A histidine on one of the target's helices sits where two binder helices meet, with side chains from both resting against it. The target is a tail assembly chaperone from Enterobacterales, and the binder is a 90-residue minibinder with three helices.

Target sequence: MPKITVKEQSAPQPAASQEEKTVLTDSKGRHITLRELDPLEESRIFIAVGAANAANHTYMSGYAFPAAMVESIDDIDYQIPVNQAQIDGRLKHLGREGMLAIREYMIDAMKNAGLGASEDDVEQAAKN

Starting design: SNKEVAVQSLFWMAYSMAAHVARNSKSKEERRREALIALRALKRFYVDTLGMREDVFDKEMREIMKEAFEENGVSSKEAEEIVDEVFSES

Folding the sequences together gives this model.
Amino acid sequence: MPKITVKEQSAPQPAASQEEKTVLTDSKGRHITLRELDPLEESRIFIAVGAANAANHTYMSGYAFPAAMVESIDDIDYQIPVNQAQIDGRLKHLGREGMLAIREYMIDAMKNAGLGASEDDVEQAAKN
Amino acid sequence: SNKEVAVQSLFWMAYSMAAHVARNSKSKEERRREALIALRALKRFYVDTLGMREDVFDKEMREIMKEAFEENGVSSKEAEEIVDEVFSES
Repeated sequence: MPKITVKEQSAPQPAASQEEKTVLTDSKGRHITLRELDPLEESRIFIAVGAANAANHTYMSGYAFPAAMVESIDDIDYQIPVNQAQIDGRLKHLGREGMLAIREYMIDAMKNAGLGASEDDVEQAAKN
Repeated sequence: SNKEVAVQSLFWMAYSMAAHVARNSKSKEERRREALIALRALKRFYVDTLGMREDVFDKEMREIMKEAFEENGVSSKEAEEIVDEVFSES
């Protein structure tokens, strides 16, 4: 069903479209856009992976949830995954380079929130 | 800010994993065991991989796990006992 675009949404409005998307660049030069998962979407990831994988906490935190955060890789868009095959396919597309970019972003976000060890903390410990 | 939102999403993930333990464990003893396994996995990810300070992880994860248990059918007494036990073992 075609949808008619109203005037207010037909072009990006600077204020409304200034919602910043998190965009990463991996070591292959790909642009990976991340989305925020709300609690409902997070709960659906447990359903998507099935009971056995949902109980695998290392897989969920290190792989399934990061994969679910991916909104696009270059021009390929991804929805919230609804099954294991969609998670697997996205992990395959990300590869080592894409997963590292996401991990580095999370590390940086942790530091900027003041929750990680800083370079200053490490230097002060080395001084004694 | 996008980075503050990302950290919030990571804490929601931890909540979701603890809530999953609470909803799917069949006994207090199973719940304690699964909570310890989940905590160790989250510690490896948040502390070892993402670089979160361990004292921050311990503080935040205690509160998150207790809250997730209480909101998912575990009494406050049991939640406190399990949290204390698994953090003493981790």

All structures and binding outcomes here come from computational prediction, not from measurement.

That histidine is target H57. Binder helix 1 also crosses target E42, F46 and F65, helix 2 reaches target M106 and M110, and the loop after it follows target residues 114 to 117. Substitutions always refer to the binder. Each candidate is built on and compared with the running best, initially the starting design.

## Candidate 1

Is there any binding benefit from S9T+L50F+R53K?

Prediction: None. The combination is a liability.

In the starting design, binder L50 rests against target M106, I107 and M110, R53 hydrogen-bonds to the backbone of target residues 114 to 116, and S9 only grazes the target. The variant cannot be placed reliably. Lysine may replace arginine's hydrogen bonds poorly, but no substitution is isolated.

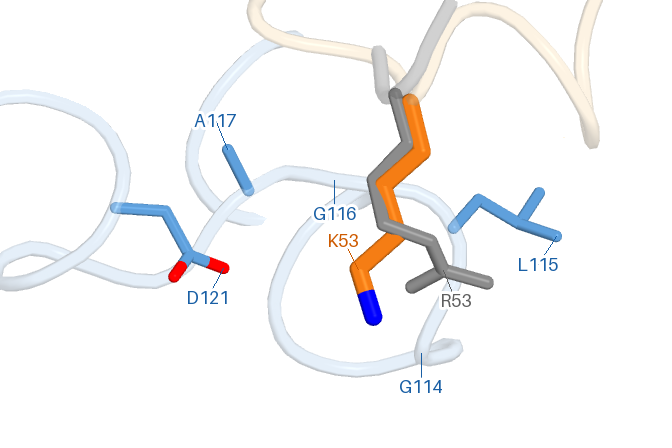
R53K near target G114 to A117, with the old side chain in gray, the new one in orange and target residues in blue. Throughout, dashed lines are the polar contacts of just the one model drawn; the description keeps to bonds found in a majority of the models.

## Candidate 2

Is M17V+E34I+V56S better, worse or the same as the running best for binding?

Prediction: Far worse.

Binder M17 lies against target F46 and H57, V56 meets target L115, and E34 brushes target H57. No dependable pose emerges for the variant. Valine probably lacks methionine's reach, and serine would weaken a nonpolar contact, though the effects cannot be separated.

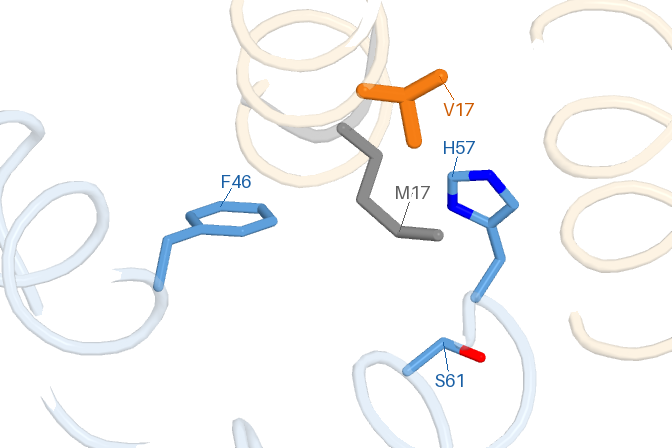
M17V, laid onto the earlier design's pose, beside target F46, H57 and S61.

## Candidate 3

Suppose someone swaps in I37S. Is that an upgrade for binding?

Prediction: Yes, an upgrade, and I37S is carried forward.

Isoleucine simply leans on target H57, whereas serine hydrogen-bonds to it. The backbone of binder A38 also gains a bond to that histidine, and binder A41 reaches target T58, although binder N2 loses its bond to target E20. A small hydroxyl side chain plausibly suits the polar ring and lets helix 2 settle against it.

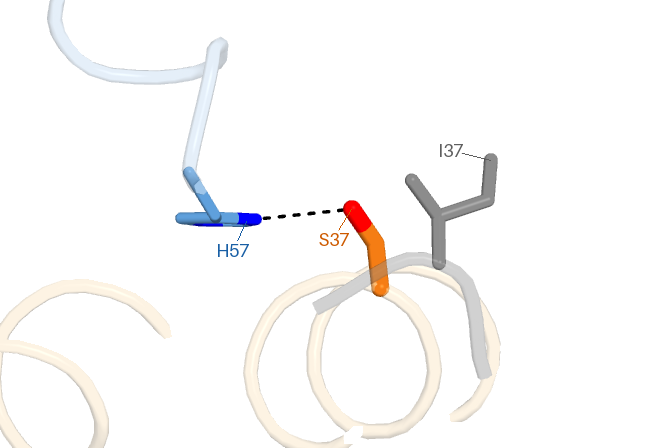
I37S beside target H57.

## Candidate 4

If we introduce I64Q, should we expect the binder to improve?

Prediction: No, expect a steep decline.

Binder I64, in helix 3, has no lasting contact with the target, so contacts do not explain why the variant lacks a reliable pose. A polar glutamine may disturb the binder's own hydrophobic packing.

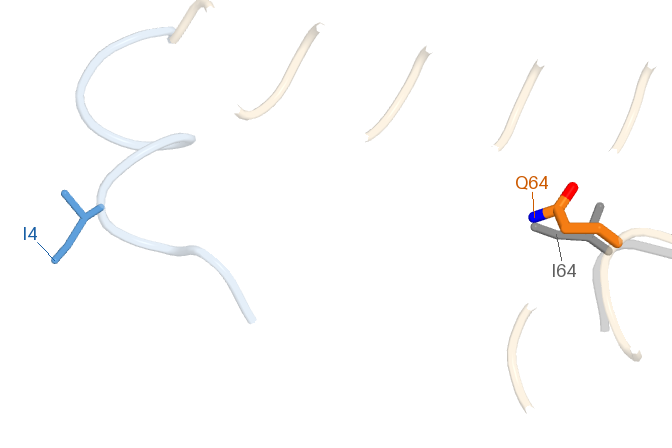
I64Q, shown with target I4.

## Candidate 5

Does L42T hurt or help binding to the target?

Prediction: It hurts.

Binder L42, in helix 2, only skims target S61, and threonine makes no persistent contact. Elsewhere, binder K3 loses target Y105 and binder A41 loses target T58. Leucine may help position the helices, a job less suited to a shorter, beta-branched residue.

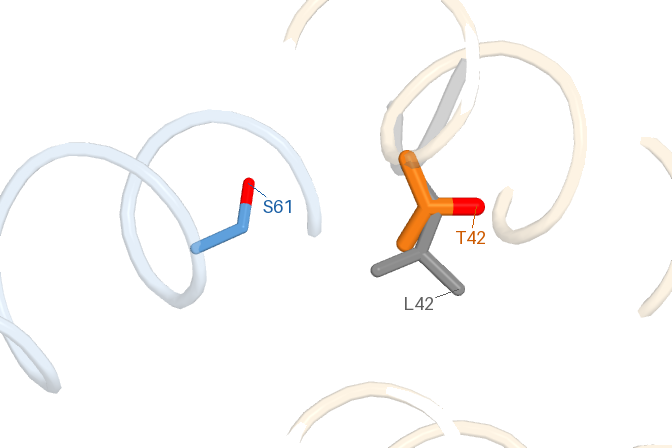
L42T near target S61.

## Candidate 6

Does W12N bring any binding benefit?

Prediction: Yes, a computed benefit, and W12N joins the running best.

The helix 1 tryptophan rests on target P39. Asparagine gives that up and only grazes target E42, while binder M17 gains contact with target S61. Removing the bulky ring may let the rest of the helix sit better.

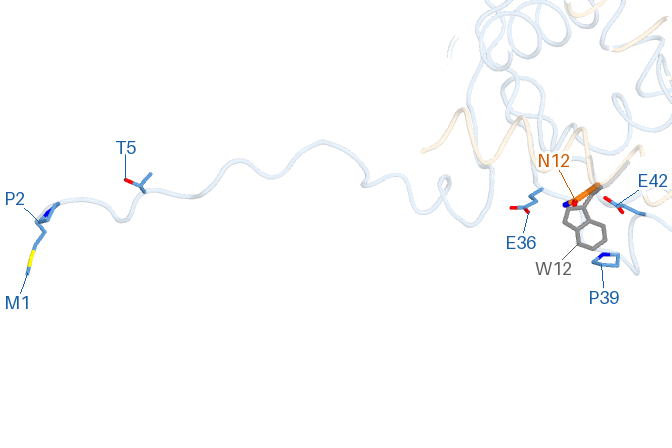
W12N near target E36, P39 and E42.

## Candidate 7

Is the M52T variant better, worse or the same for binding?

Prediction: Much worse.

Binder M52, in the loop, touches target M110. Threonine keeps that contact and adds target L115, while binder V7, L10 and Y46 also meet M110. These gains do not explain the decline. Perhaps methionine fills a space that its neighbours can close only by shifting unfavorably.

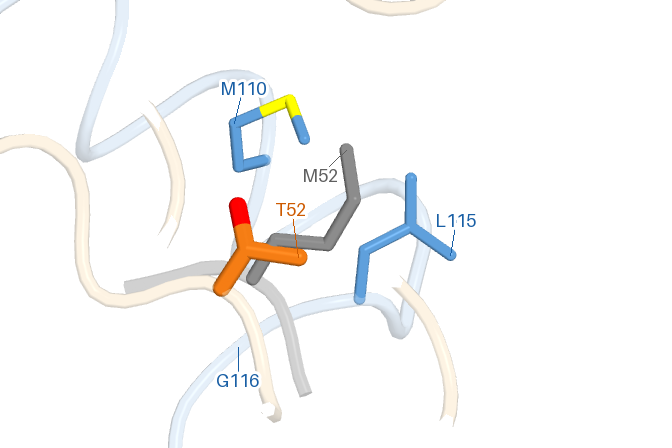
M52T beside target M110, L115 and G116.

## Candidate 8

Would swapping in K3S be an upgrade for binding?

Prediction: Yes, an upgrade, and K3S is kept.

Binder K3, near the start of helix 1, forms a salt bridge with target D108 and lies along Y105, A109 and N112. Serine retains only A109, and binder V7 and H20 also shed contacts. The losses do not explain the gain, but a small residue may fit more easily against this target helix.

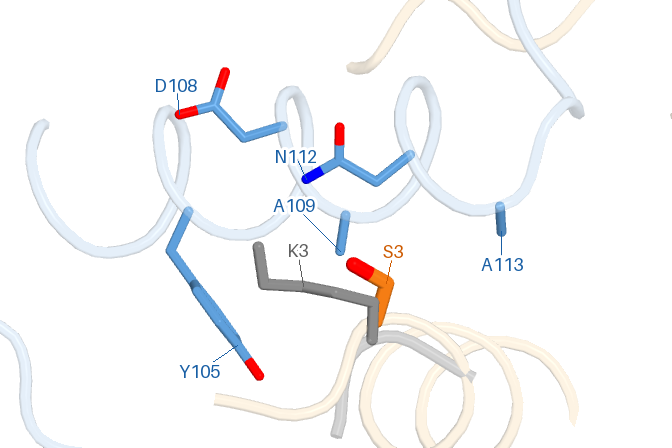
K3S facing target Y105, D108, A109 and N112.

## Candidate 9

Should we expect the binder to improve with S3L?

Prediction: No, expect a large decline.

Leucine keeps serine's contact with target A109 and adds N112. With both lysine and leucine ranking below serine, the likely preference here is for a small, polar side chain, even if a larger one touches more.

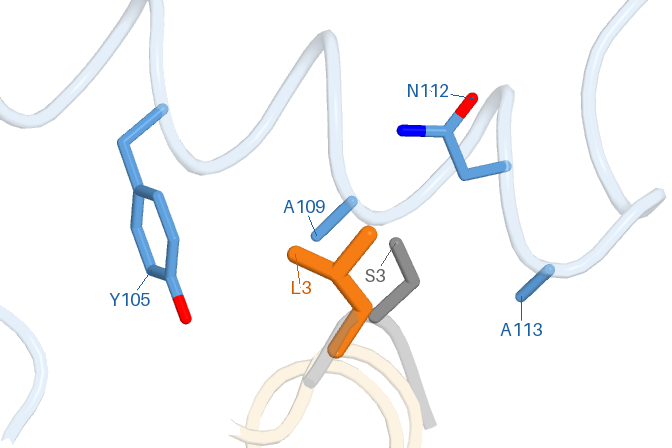
S3L facing target Y105, A109, N112 and A113.

## Candidate 10

Does L42M+G51N+R53I help binding or hurt it?

Prediction: It hurts badly.

Binder I53 keeps the main-chain bond to target L115 but lacks arginine's hydrogen bonds to the G114 and G116 backbone. Binder N51 makes a main-chain bond to target A117, and M42 has no steady partner. Losing arginine's hydrogen-bond donors is a plausible cause, though either other substitution could contribute.

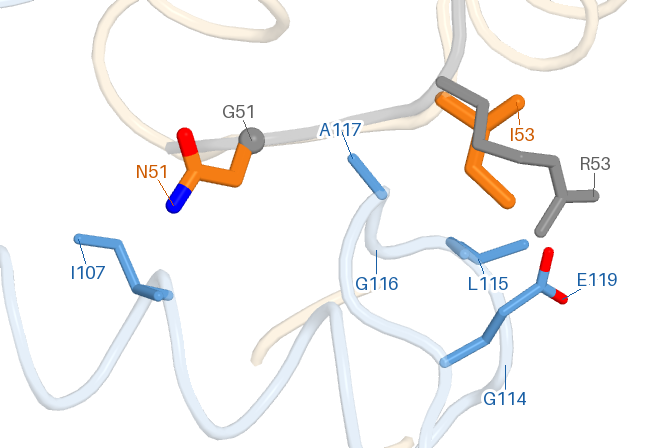
R53I and G51N near target I107 and G114 to A117.

## Candidate 11

Is there any binding benefit from L50F alone?

Prediction: No benefit, no harm, so leucine stays.

At the end of helix 2, phenylalanine keeps leucine's contacts with target M106 and M110 and trades I107 for R103. This patch seems to accept either hydrophobic residue. That points toward S9T or R53K in candidate 1, although the background has since changed.

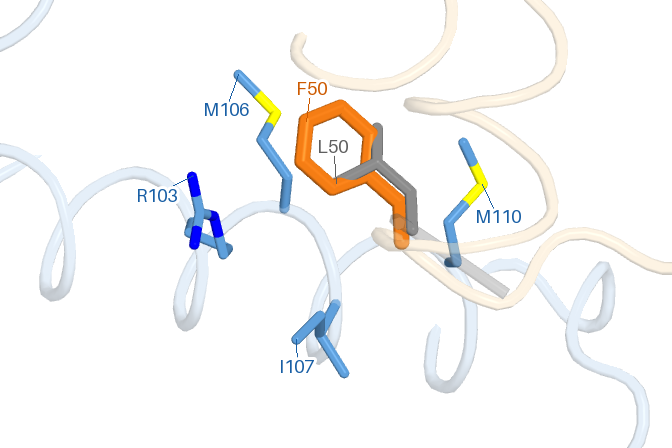
L50F against target R103, M106, I107 and M110.

## Candidate 12

Is R44L+Y46F+G51T better, worse or the same as the running best?

Prediction: Better, and all three substitutions are carried forward.

Binder L44 gives up arginine's hydrogen bond to target T58. Binder F46 meets target M110, which tyrosine does not steadily touch, and T51 makes a main-chain bond to target A117. Binder V7, M17 and M52 gain nonpolar contacts too. Tighter hydrophobic packing around target M110 may be the reason, but the credit belongs to the group.

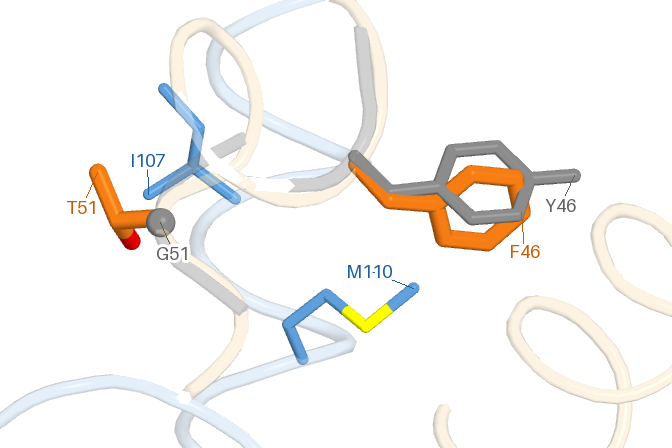
G51T and Y46F with target I107 and M110.

## Candidate 13

Suppose someone swaps in M13W+H20Y+R53H. Is that an upgrade?

Prediction: No, a downgrade.

Binder W13 keeps target F65 and exchanges S61 for P66, M69 and M106, while binder Y20 adds target A54. Binder H53 loses arginine's bond to target G114, and binder M17, F45 and V56 each lose some packing. Crowding by the larger rings or a looser hold on the target loop could be responsible.

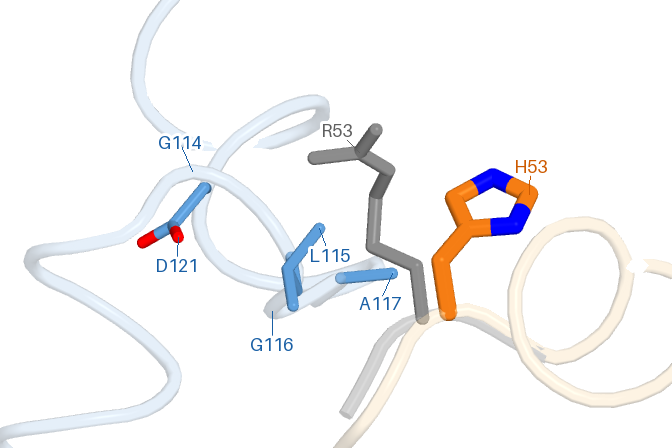
R53H alongside target G114 to A117 and D121.

## Candidate 14

If we introduce V5K, should we expect improvement?

Prediction: No, expect no meaningful change. Valine stays.

Binder V5, in helix 1, rests against target E36. Lysine only brushes target E20 and E36 and forms no salt bridge, suggesting that opposite charges nearby are not enough to help.

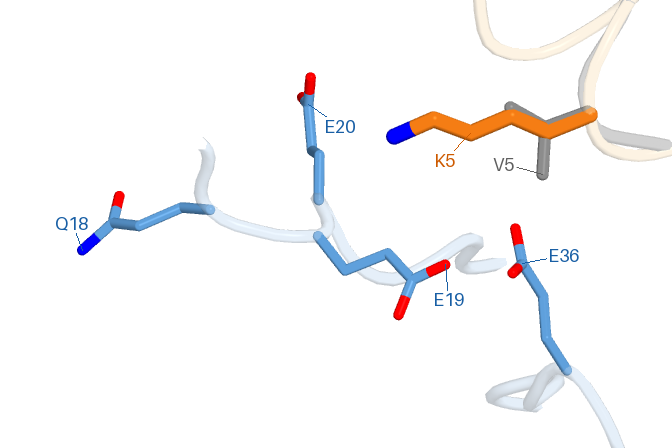
V5K near target E19, E20 and E36.

## Candidate 15

Does V5Y+A6L+M17H hurt or help binding?

Prediction: It hurts greatly.

Binder Y5 still meets target E36, L6 extends from target Y105 to M106 and A109, and H17 keeps methionine's partners. However, binder S37 and A38 lose their hydrogen bonds to target H57. A polar ring at position 17 or added bulk at 5 or 6 may unsettle the fit around that histidine.

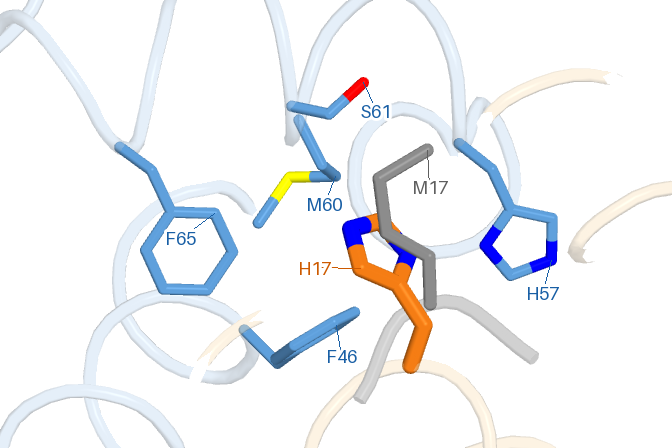
M17H among target F46, H57, M60, S61 and F65.

## Candidate 16

Does A38Y offer any binding benefit?

Prediction: Neither benefit nor harm, so alanine stays.

Like alanine, tyrosine lies against target H57. The histidine loses its hydrogen bonds to binder S37 and the backbone at 38 but gains one to binder E34, which may compensate.

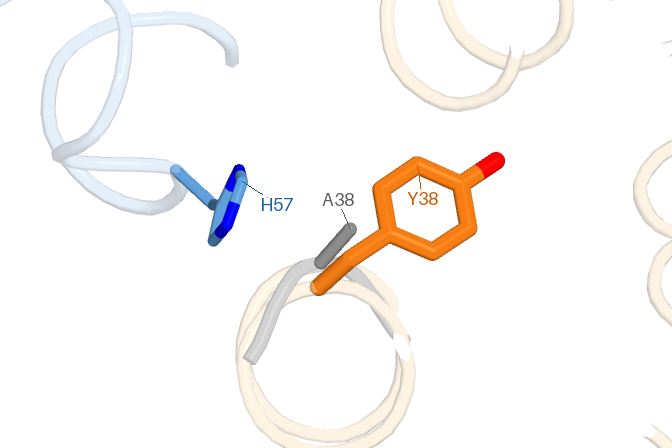
A38Y beside target H57.

## Candidate 17

Is T51G better, worse or the same for binding?

Prediction: About the same, and threonine stays.

Glycine keeps the main-chain bond to target A117, which needs no side chain, although binder L50 and V56 lose some packing. This reversal suggests that the gain in candidate 12 comes mainly from R44L, Y46F or both.

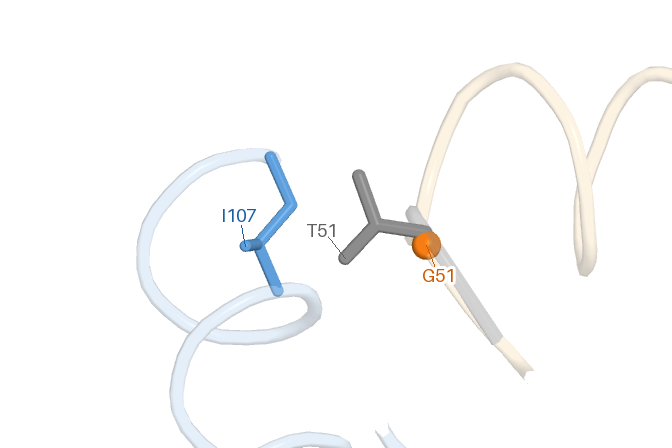
T51G near target I107.

## Candidate 18

Would swapping in A38S be an upgrade for binding?

Prediction: No, more of a wash, and alanine stays.

Serine remains against target H57, whose hydrogen bonding again moves from binder positions 37 and 38 to E34. Position 38 appears tolerant, perhaps because the histidine has another partner within reach.

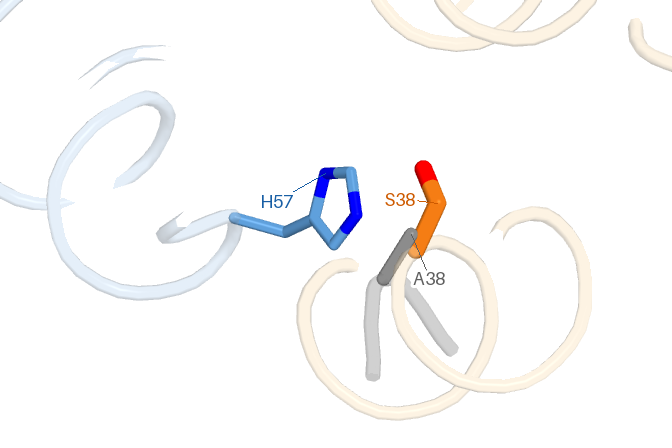
A38S beside target H57.

## What the predictions favor

The best design overall is candidate 12, which carries K3S+W12N+I37S+R44L+Y46F+G51T. It is predicted to bind far better than the start, and its interface is modelled with confidence.

Final design: SNSEVAVQSLFNMAYSMAAHVARNSKSKEERRREALSALRALKLFFVDTLTMREDVFDKEMREIMKEAFEENGVSSKEAEEIVDEVFSES

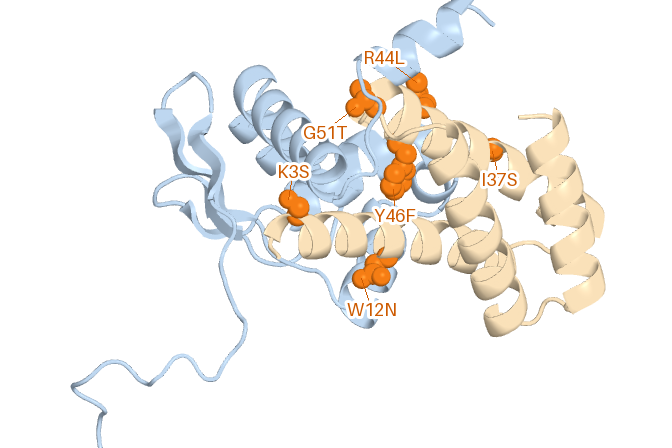
The whole final complex, with the target in pale blue, the binder in pale orange and side chains that differ from the start as orange spheres.

Around target H57, the predictions favor a small hydrogen-bonding residue at binder position 37 and a long, flexible, nonpolar one at 17, where methionine also reaches target F46, M60 and S61. Nearby, binder S16 hydrogen-bonds to target E42, while binder M13 and F45 cover target S61.

Across target M106, M110 and L115, they favor a hydrophobic surface built from binder V7, L10, F46, L50, M52 and V56, with methionine strongly preferred over threonine at 52. The backbone of the target loop appears best served by arginine at binder position 53, although its replacements, like those of M17, appear only in combinations.

On helix 1, the predictions favor serine over lysine or leucine at position 3, and asparagine over tryptophan at 12. Binder positions 5, 38, 50 and 51 tolerate the single substitutions tried. The computed results argue against polar replacements for binder L42 and I64, despite their scant contact with the target, and against choosing a substitution merely because it adds contacts.